# A nanobody against a PIN domain protein from Hyphomicrobiales

A surface built from helices and the loops that follow them poses two chemical problems at once. Its apolar patches call for side chains of matching shape, while its exposed peptide groups need hydrogen-bonding partners to replace the water that a binder drives off. The site considered here, on a PIN domain-containing protein from Hyphomicrobiales, has both features, and the binder is a nanobody of 126 residues.

Target sequence: MRLLLDTHVAIWTLTAPSRVAPHVFESIGDADNTVLVSAVAVWEIAIKHRLGRPDGPPFSGNEAIGHFQTAGFSLLDVTAGHAAMVERLPPIHADPFDRLMLAQAIMENLQLVTYDRHLARYDVALLTWS

Starting nanobody: QVQLVESGGGLVQAGGSLRLSCAVSGRIFSRINMGWFRQAPGKEREFVATIRWGGSNTLYADSVKGRFTISRDTAKNMVFLQMNSLKIEDTALYYCAVGASFLIALLTEPEFYAYWGQGTQVTVSS

Backbone model:
């Protein structure tokens, strides 16, 4: 399978793995699966880390790149095509970062790994738990 | 479910060597780490070493670096700890464990391991 981790899942697999269901954690751990982290997620980490909130990521965007690569995850660039695809998504919610990752998952035929079941309203392959 | 059985412990003189084995029942995924911990009487469980199952990425406690070597055999589903130049302070119950984080820097902490063996006793005498 080709998995795209949303930002929360990408952070949780590193720092709070108890928040990830065992079967999802195992899928991410299986090298037969390609595991991708979007540049959008790295951007969100950089924003949140600079803000310095107690519940923010404990590493910078640059550190996150290194941690993801060491974990065996691949980074996914954002293209103009990905950005343009956002316009074709139904107007279900307003979060532009979520919508861009959804566009990437649809265009690249990726399974989006998320805790947010509301994303099931989009025509996207999901891996979620609950 | 994963079950772990350690073996190879025993009584050894200071300066001697032992090789610990950990037989794993169940699947270990390539991006997961396996680790060794130890616990002396009256002390907290202490990190010894960790290795990524699907690669060669390792981390050692400073107290064992250069003396101990962690390895694994994926075909036999086993993890090993080669202990050389043993010291009296290496006396402990040694545990094998399955990592539960993709961040190797956190794998020095026992709370980031999910499954634990029963342990094997290593006793170093003078």
């Amino acid at each position: 399978m080709r998995l795209l981790l949303d930002t929360h899942v990408a952070i949780w697999t590193l720092t709070a793995p108890s928040r990830v269901a065992p079967h999802v954690f195992e899928s991410i751990g299986d090298a037969d699966n390609t595991v991708l982290v979007s540049a959008v997620a790295v951007w969100e980490i950089a924003i949140k880390h600079r803000l310095g909130r107690p519940d923010g990521p404990p590493f910078s965007g640059n550190e996150a790149i290194g941690h993801f690569q060491t974990a065996g995850f691949s980074l996914l660039d954002v293209t103009a095509g990905h950005a343009a695809m956002v316009e074709r998504l139904p107007p279900i919610h307003a979060d532009p970062f979520d919508r861009l990752m959804l566009a990437q998952a649809i265009m690249e035929n990726l399974q989006l790994v998320t805790y947010d079941r509301h994303l099931a309203r989009y025509d996207v392959a999901l891996l979620t738990w609950s | 479910q994963v079950q772990l059985v350690e073996s190879g412990g025993g009584l050894v003189q200071a300066g001697g060597s032992l090789r610990l084995s950990c037989a794993v029942s169940g699947r270990i995924f390539s991006r997961i780490n396996m680790g060794w911990f130890r616990q002396a009487p009256g002390k907290e469980r202490e990190f010894v070493a960790t290795i990524r199952w699907g690669g060669s990425n390792t981390l050692y406690a400073d107290s064992v670096k250069g003396r101990f070597t962690i390895s694994r055999d994926t075909a036999k589903n086993m993890v090993f700890l080669q202990m050389n130049s043993l010291k009296i302070e290496d006396t402990a119950l040694y545990y094998c464990a399955v990592g539960a984080s993709f961040l190797i820097a956190l794998l020095t902490e026992p709370e980031f391991y999910a499954y634990w063996g029963q342990g094997t006793q290593v006793t170093v005498s003078s």

Residues are numbered sequentially along each chain, not by an antibody convention. All structures and outcomes here are computed predictions, and none has been tested by experiment.

In the starting model, the nanobody's CDR1 lies along the target stretch from Phe25 to Asn33, CDR2 reaches the target's Thr70 and Ala71, and CDR3 meets the region from Thr13 to Pro17. Each mutant is made from the current lead, initially the starting nanobody, and is compared with it.

Mutant 1. The binder bearing arginine 31 to glycine and phenylalanine 102 to isoleucine is predicted to engage the target far less tightly than the current lead, and it finds no reliable pose. In the lead, Arg31 of CDR1 hydrogen-bonds to the backbone of the target's Ile28, Gly29, Asp30, Asn33 and Gly72, and lies against Val35 and Phe73. Phe102 of CDR3 rests among the target's Thr13, Phe25, Ile28, Gly29 and Phe73, with a main-chain hydrogen bond to Thr13. Glycine removes the guanidinium donors and isoleucine removes the ring, so either mutation could explain the loss. Neither is kept.

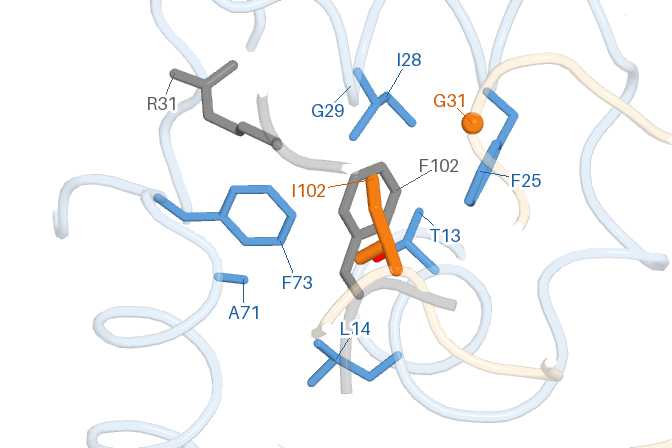
The mutations phenylalanine 102 to isoleucine and arginine 31 to glycine, with old side chains in gray, new ones in orange and target residues, including Thr13, Phe25, Ile28 and Phe73, in blue. Here and below, any dashes link polar atoms that lie close in one sampled model; the text counts only contacts that most of the models share.

Mutant 2. Asparagine 57 to aspartate leaves predicted binding essentially unchanged. This CDR2 residue only grazes the target's Thr70, as amide or as carboxylate. A side chain at the rim probably stays hydrated and can take on a charge at little cost or benefit. The lead keeps asparagine.

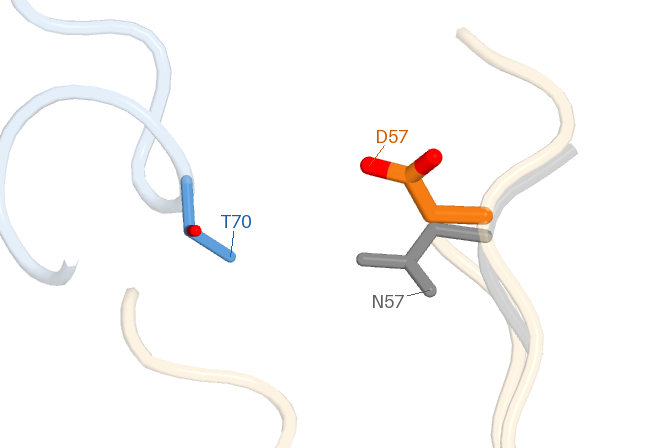
Asparagine 57 to aspartate, beside the target's Thr70.

Mutant 3. With the current lead as the baseline, phenylalanine 29 to leucine together with alanine 100 to phenylalanine sharply lowers predicted affinity, and no dependable complex emerges. The binder's Phe29, in CDR1, covers the target's Glu26, Gly29 and Asp30, while Ala100 in CDR3 just brushes the target's Pro17 and Phe25. Leucine may cover the helix less well than a flat ring, or the new ring at 100 may find no room. The two effects cannot be separated, and both mutations are dropped.

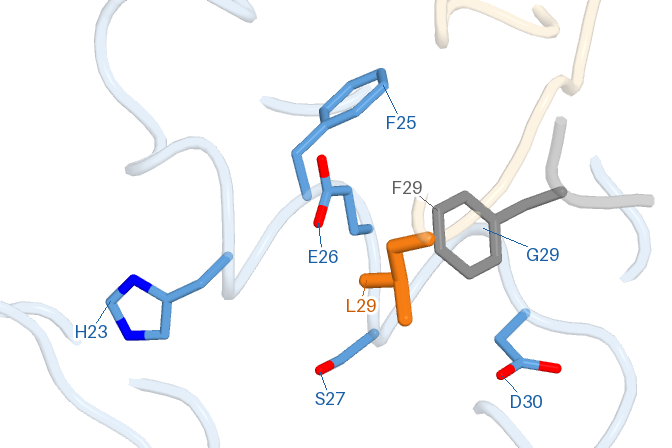
Phenylalanine 29 to leucine, with the mutant laid onto the earlier design's pose near the target's Glu26, Gly29 and Asp30.

Mutant 4. The binder bearing phenylalanine 102 to isoleucine alone is predicted to hold the target far less tightly than the current lead, again without a credible pose. Isoleucine is hydrophobic, but it is shorter and branches at the beta carbon, so it probably cannot span the target from Thr13 to Phe25 and Phe73 as the ring does. This mutation suffices to explain mutant 1, which therefore says nothing separate about the binder's Arg31. Phe102 stays.

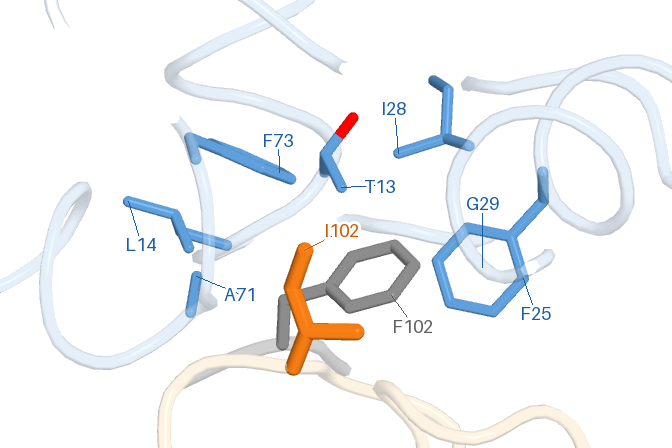
Phenylalanine 102 to isoleucine, among the target's Thr13, Phe25, Ile28, Gly29 and Phe73.

Mutant 5. Isoleucine 32 to methionine strengthens predicted binding. Both side chains at this CDR1 position lie against the target's Phe25, and the new contacts appear elsewhere: the binder's Phe102 now reaches the target's Ala71, and its Phe112 reaches Thr15. Methionine is unbranched and flexible, and its polarizable sulfur suits an aromatic neighbor, which may let the loops settle more closely. This mutant becomes the current lead.

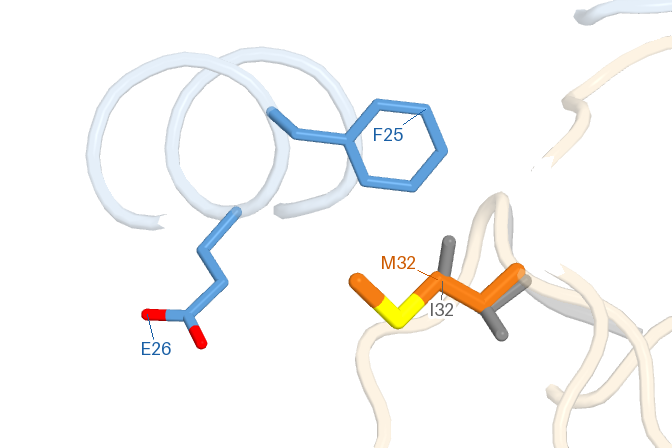
Isoleucine 32 to methionine, near the target's Phe25 and Glu26.

Mutant 6. Relative to the current lead, alanine 100 to arginine combined with phenylalanine 102 to tyrosine lowers predicted affinity. Arg100 touches the target's Pro17, as the alanine does in the lead, and finds no partner for its charge. Tyr102 keeps the ring's contacts and adds hydrogen bonds to the backbone of the target's Phe25 and Gly29, while the binder's Ser30 loses touch with the target's Ala31. The added bonds may not repay the cost of stripping water from a hydroxyl, although the arginine could also be responsible. The lead is unchanged.

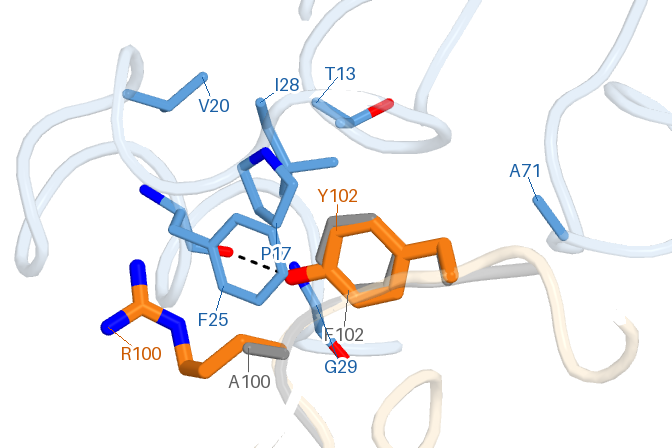
Phenylalanine 102 to tyrosine and alanine 100 to arginine, with the target's Thr13, Pro17, Phe25 and Gly29.

Mutant 7. The binder bearing glycine 99 to alanine and phenylalanine 102 to tyrosine is expected to engage the target less tightly than the current lead. Gly99 in CDR3 has no lasting target contact, and the added methyl only skims the target's Phe25. Tyr102 makes the same extra hydrogen bonds as before but leaves the target's Ala71, and the contact between binder Ser30 and target Ala31 again disappears. Tyrosine is common to both weakened mutants, which suggests, without isolating the cause, that this pocket prefers a plain ring. Neither mutation is retained.

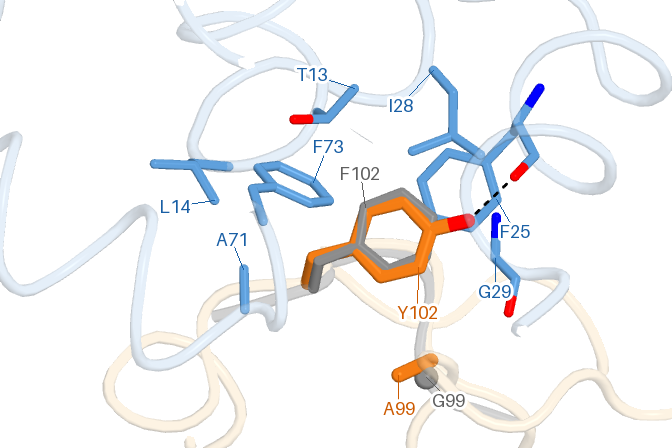
Phenylalanine 102 to tyrosine and glycine 99 to alanine, with the target's Phe25, Gly29, Ala71 and Phe73.

Mutant 8. Phenylalanine 29 to tyrosine with serine 30 to glycine strengthens binding in the model. The binder's Tyr29 covers the target's Glu26, Gly29 and Asp30, just as phenylalanine does. Its Gly30 keeps the main-chain hydrogen bond to the target's Gly29 and gives up the contact with Ala31. The contacts do not explain the gain. A hydroxyl may suit these acidic surroundings, or glycine may relax the loop. Both mutations pass into the current lead.

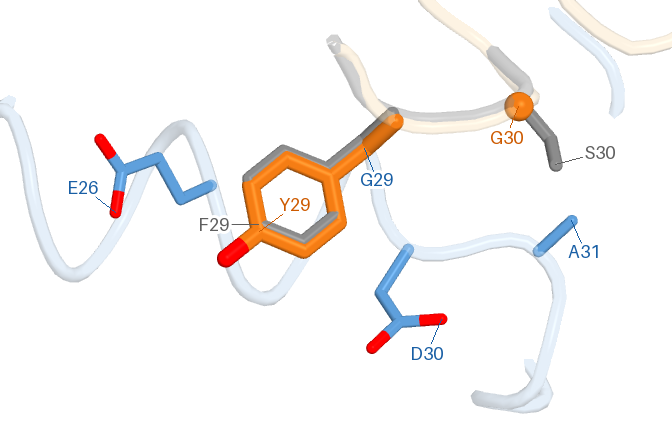
Phenylalanine 29 to tyrosine and serine 30 to glycine, against the target's Glu26, Gly29, Asp30 and Ala31.

Mutant 9. Against the current lead, glycine 30 to serine plus arginine 52 to alanine greatly lowers computed affinity and leaves no trustworthy pose. In the lead, Gly30 bonds to the target's Gly29 through its main chain, and Arg52 of CDR2 donates hydrogen bonds to the backbone of the target's Thr70 and Ala71. Arginine is well suited to the carbonyls exposed at a helix end, which alanine cannot reach. Because earlier leads dock with serine at 30, the lost arginine is the likelier cause. The pair is discarded.

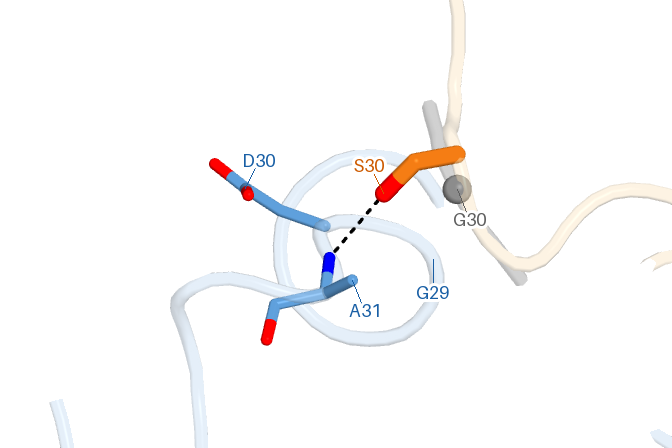
Glycine 30 to serine, beside the target's Gly29, Asp30 and Ala31.

Mutant 10. The binder bearing glutamate 109 to arginine and phenylalanine 112 to leucine, both in CDR3, is predicted to engage the target more tightly than the current lead. Position 109 makes no persistent contact with either charge. Leu112 stays on the target's Pro17 but releases Thr15, and the binder's Ser101 now packs against the target's Leu14. The smaller side chain may let the loop seat better, or the charge reversal may act at a distance, so the credit cannot be assigned. Both mutations join the current lead.

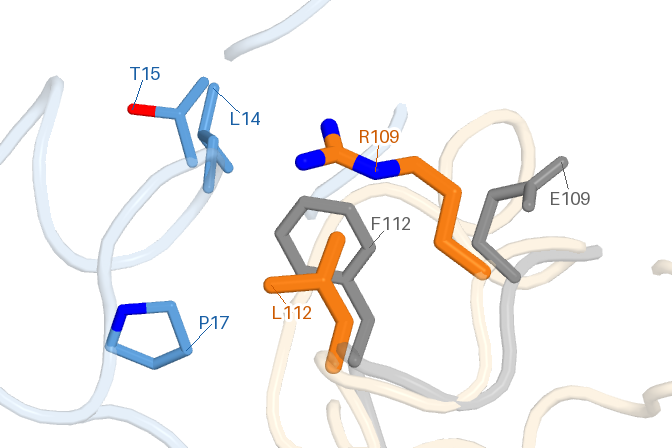
Phenylalanine 112 to leucine and glutamate 109 to arginine, with the target's Leu14, Thr15 and Pro17.

Mutant 11. Glycine 30 to glutamine leaves modelled binding about where it is. The main-chain hydrogen bond to the target's Gly29 persists, and the new side chain restores contact with the target's Ala31 to no evident advantage. This position seems to work chiefly through its backbone, which hints that tyrosine matters more than glycine in mutant 8. The lead keeps Gly30.

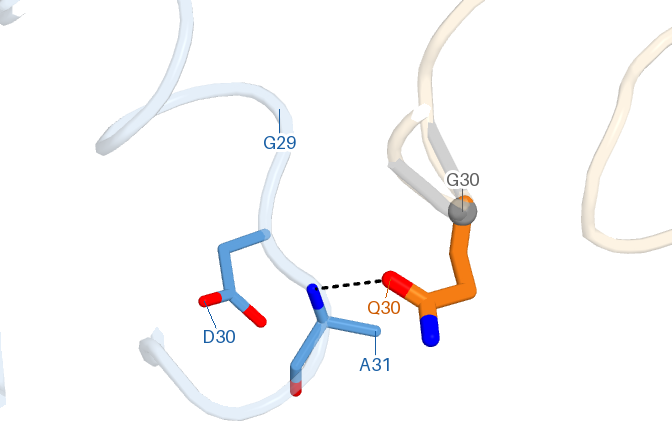
Glycine 30 to glutamine, beside the target's Gly29, Asp30 and Ala31.

Mutant 12. Taking the current lead as the baseline, arginine 52 to tyrosine with leucine 112 to threonine lowers predicted affinity steeply, and the model cannot place the binder with confidence. A rigid phenol is a poor substitute for the guanidinium that bonds to the target's Thr70 and Ala71. Threonine also offers less apolar surface to the target's Pro17. The result echoes mutant 9 in pointing to Arg52, though either mutation may contribute. Neither is carried forward.

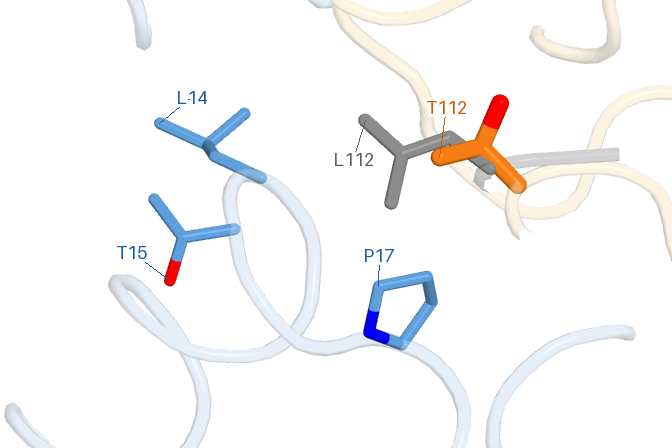
Leucine 112 to threonine, near the target's Leu14, Thr15 and Pro17.

Mutant 13. The binder bearing leucine 103 to phenylalanine is predicted to engage the target much less tightly than the current lead. Leu103 in CDR3 fits among the target's Leu14, His67 and Thr70. The ring still touches Leu14 and His67 but loses Thr70, a small change for so large a penalty. A bulkier, flatter group probably fits this recess poorly, and it may disturb the binder's adjacent Phe102. Leucine is retained.

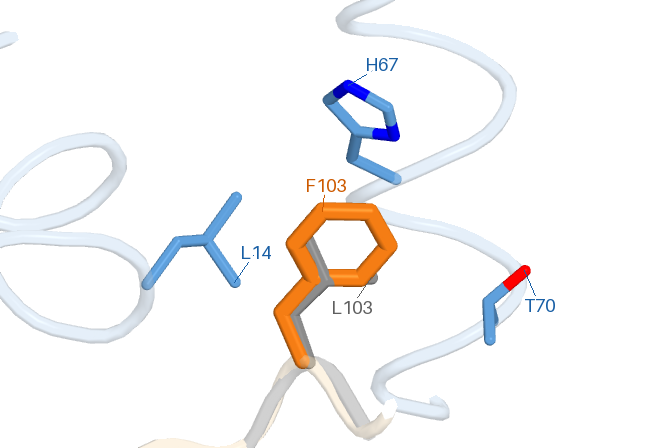
Leucine 103 to phenylalanine, among the target's Leu14, His67 and Thr70.

Mutant 14. Tyrosine 29 to phenylalanine with arginine 52 to glutamine weakens predicted binding. The binder's ring at 29 still covers the target's Glu26, Gly29 and Asp30. Gln52, shorter than arginine and uncharged, loses the hydrogen bonds to the target's Thr70 and Ala71 and merely brushes Thr70. The complex thus forms without Arg52, but the lost bonds plausibly carry a cost, as may the missing hydroxyl at 29. The lead stands.

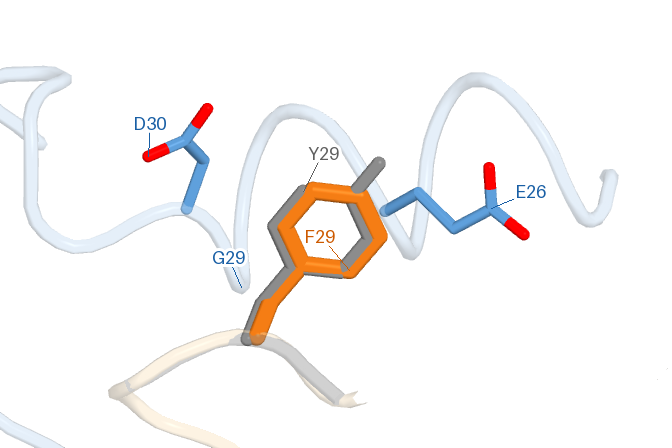
Tyrosine 29 to phenylalanine, over the target's Glu26, Gly29 and Asp30.

Mutant 15. Compared with the current lead, tyrosine 29 to serine lowers expected affinity. Serine touches only the target's Gly29, leaving Glu26 and Asp30 uncovered, and the binder's Met32 also loses a contact with Glu26. A hydroxyl on a short side chain evidently cannot replace the ring, whose broad face can lie flat where the target's glycine leaves the helix bare. Tyr29 stays.

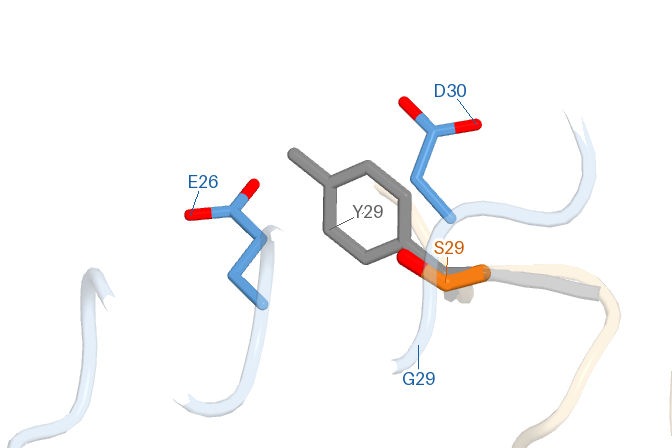
Tyrosine 29 to serine, over the target's Glu26, Gly29 and Asp30.

The best design overall is mutant 10, which differs from the start by Tyr29, Gly30, Met32, Arg109 and Leu112. It is predicted to bind far better than the starting nanobody, and its interface is modelled with confidence.

Final nanobody: QVQLVESGGGLVQAGGSLRLSCAVSGRIYGRMNMGWFRQAPGKEREFVATIRWGGSNTLYADSVKGRFTISRDTAKNMVFLQMNSLKIEDTALYYCAVGASFLIALLTRPELYAYWGQGTQVTVSS

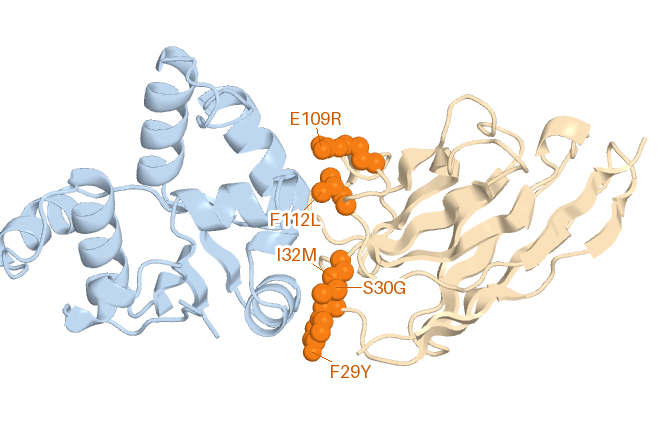
The whole final complex, with the target in pale blue, the binder in pale orange and the side chains that differ from the start as orange spheres.

The predictions favor a binder with a closely fitted apolar core in CDR3: phenylalanine at 102 against the target's Phe25, Ile28 and Phe73, and leucine at 103 against its Leu14, His67 and Thr70. In CDR1 they favor methionine at 32 on the target's Phe25 and an aromatic ring at 29, probably best as tyrosine, over the target's Gly29. Arginines at 31 and 52 supply hydrogen bonds to the target's backbone, although neither is mutated alone. Leucine at 112 and arginine at 109 are favored as a pair, while positions 30 and 57 tolerate the substitutions tried singly.

The predictions argue most clearly against isoleucine at 102, phenylalanine at 103 and serine at 29. On the weaker evidence of paired mutations, they also disfavor tyrosine at 102, larger residues at 99 and 100, and any of the replacements tried for Arg52. At this site, the shape of a side chain appears to count for more than added bulk or an extra hydrogen bond.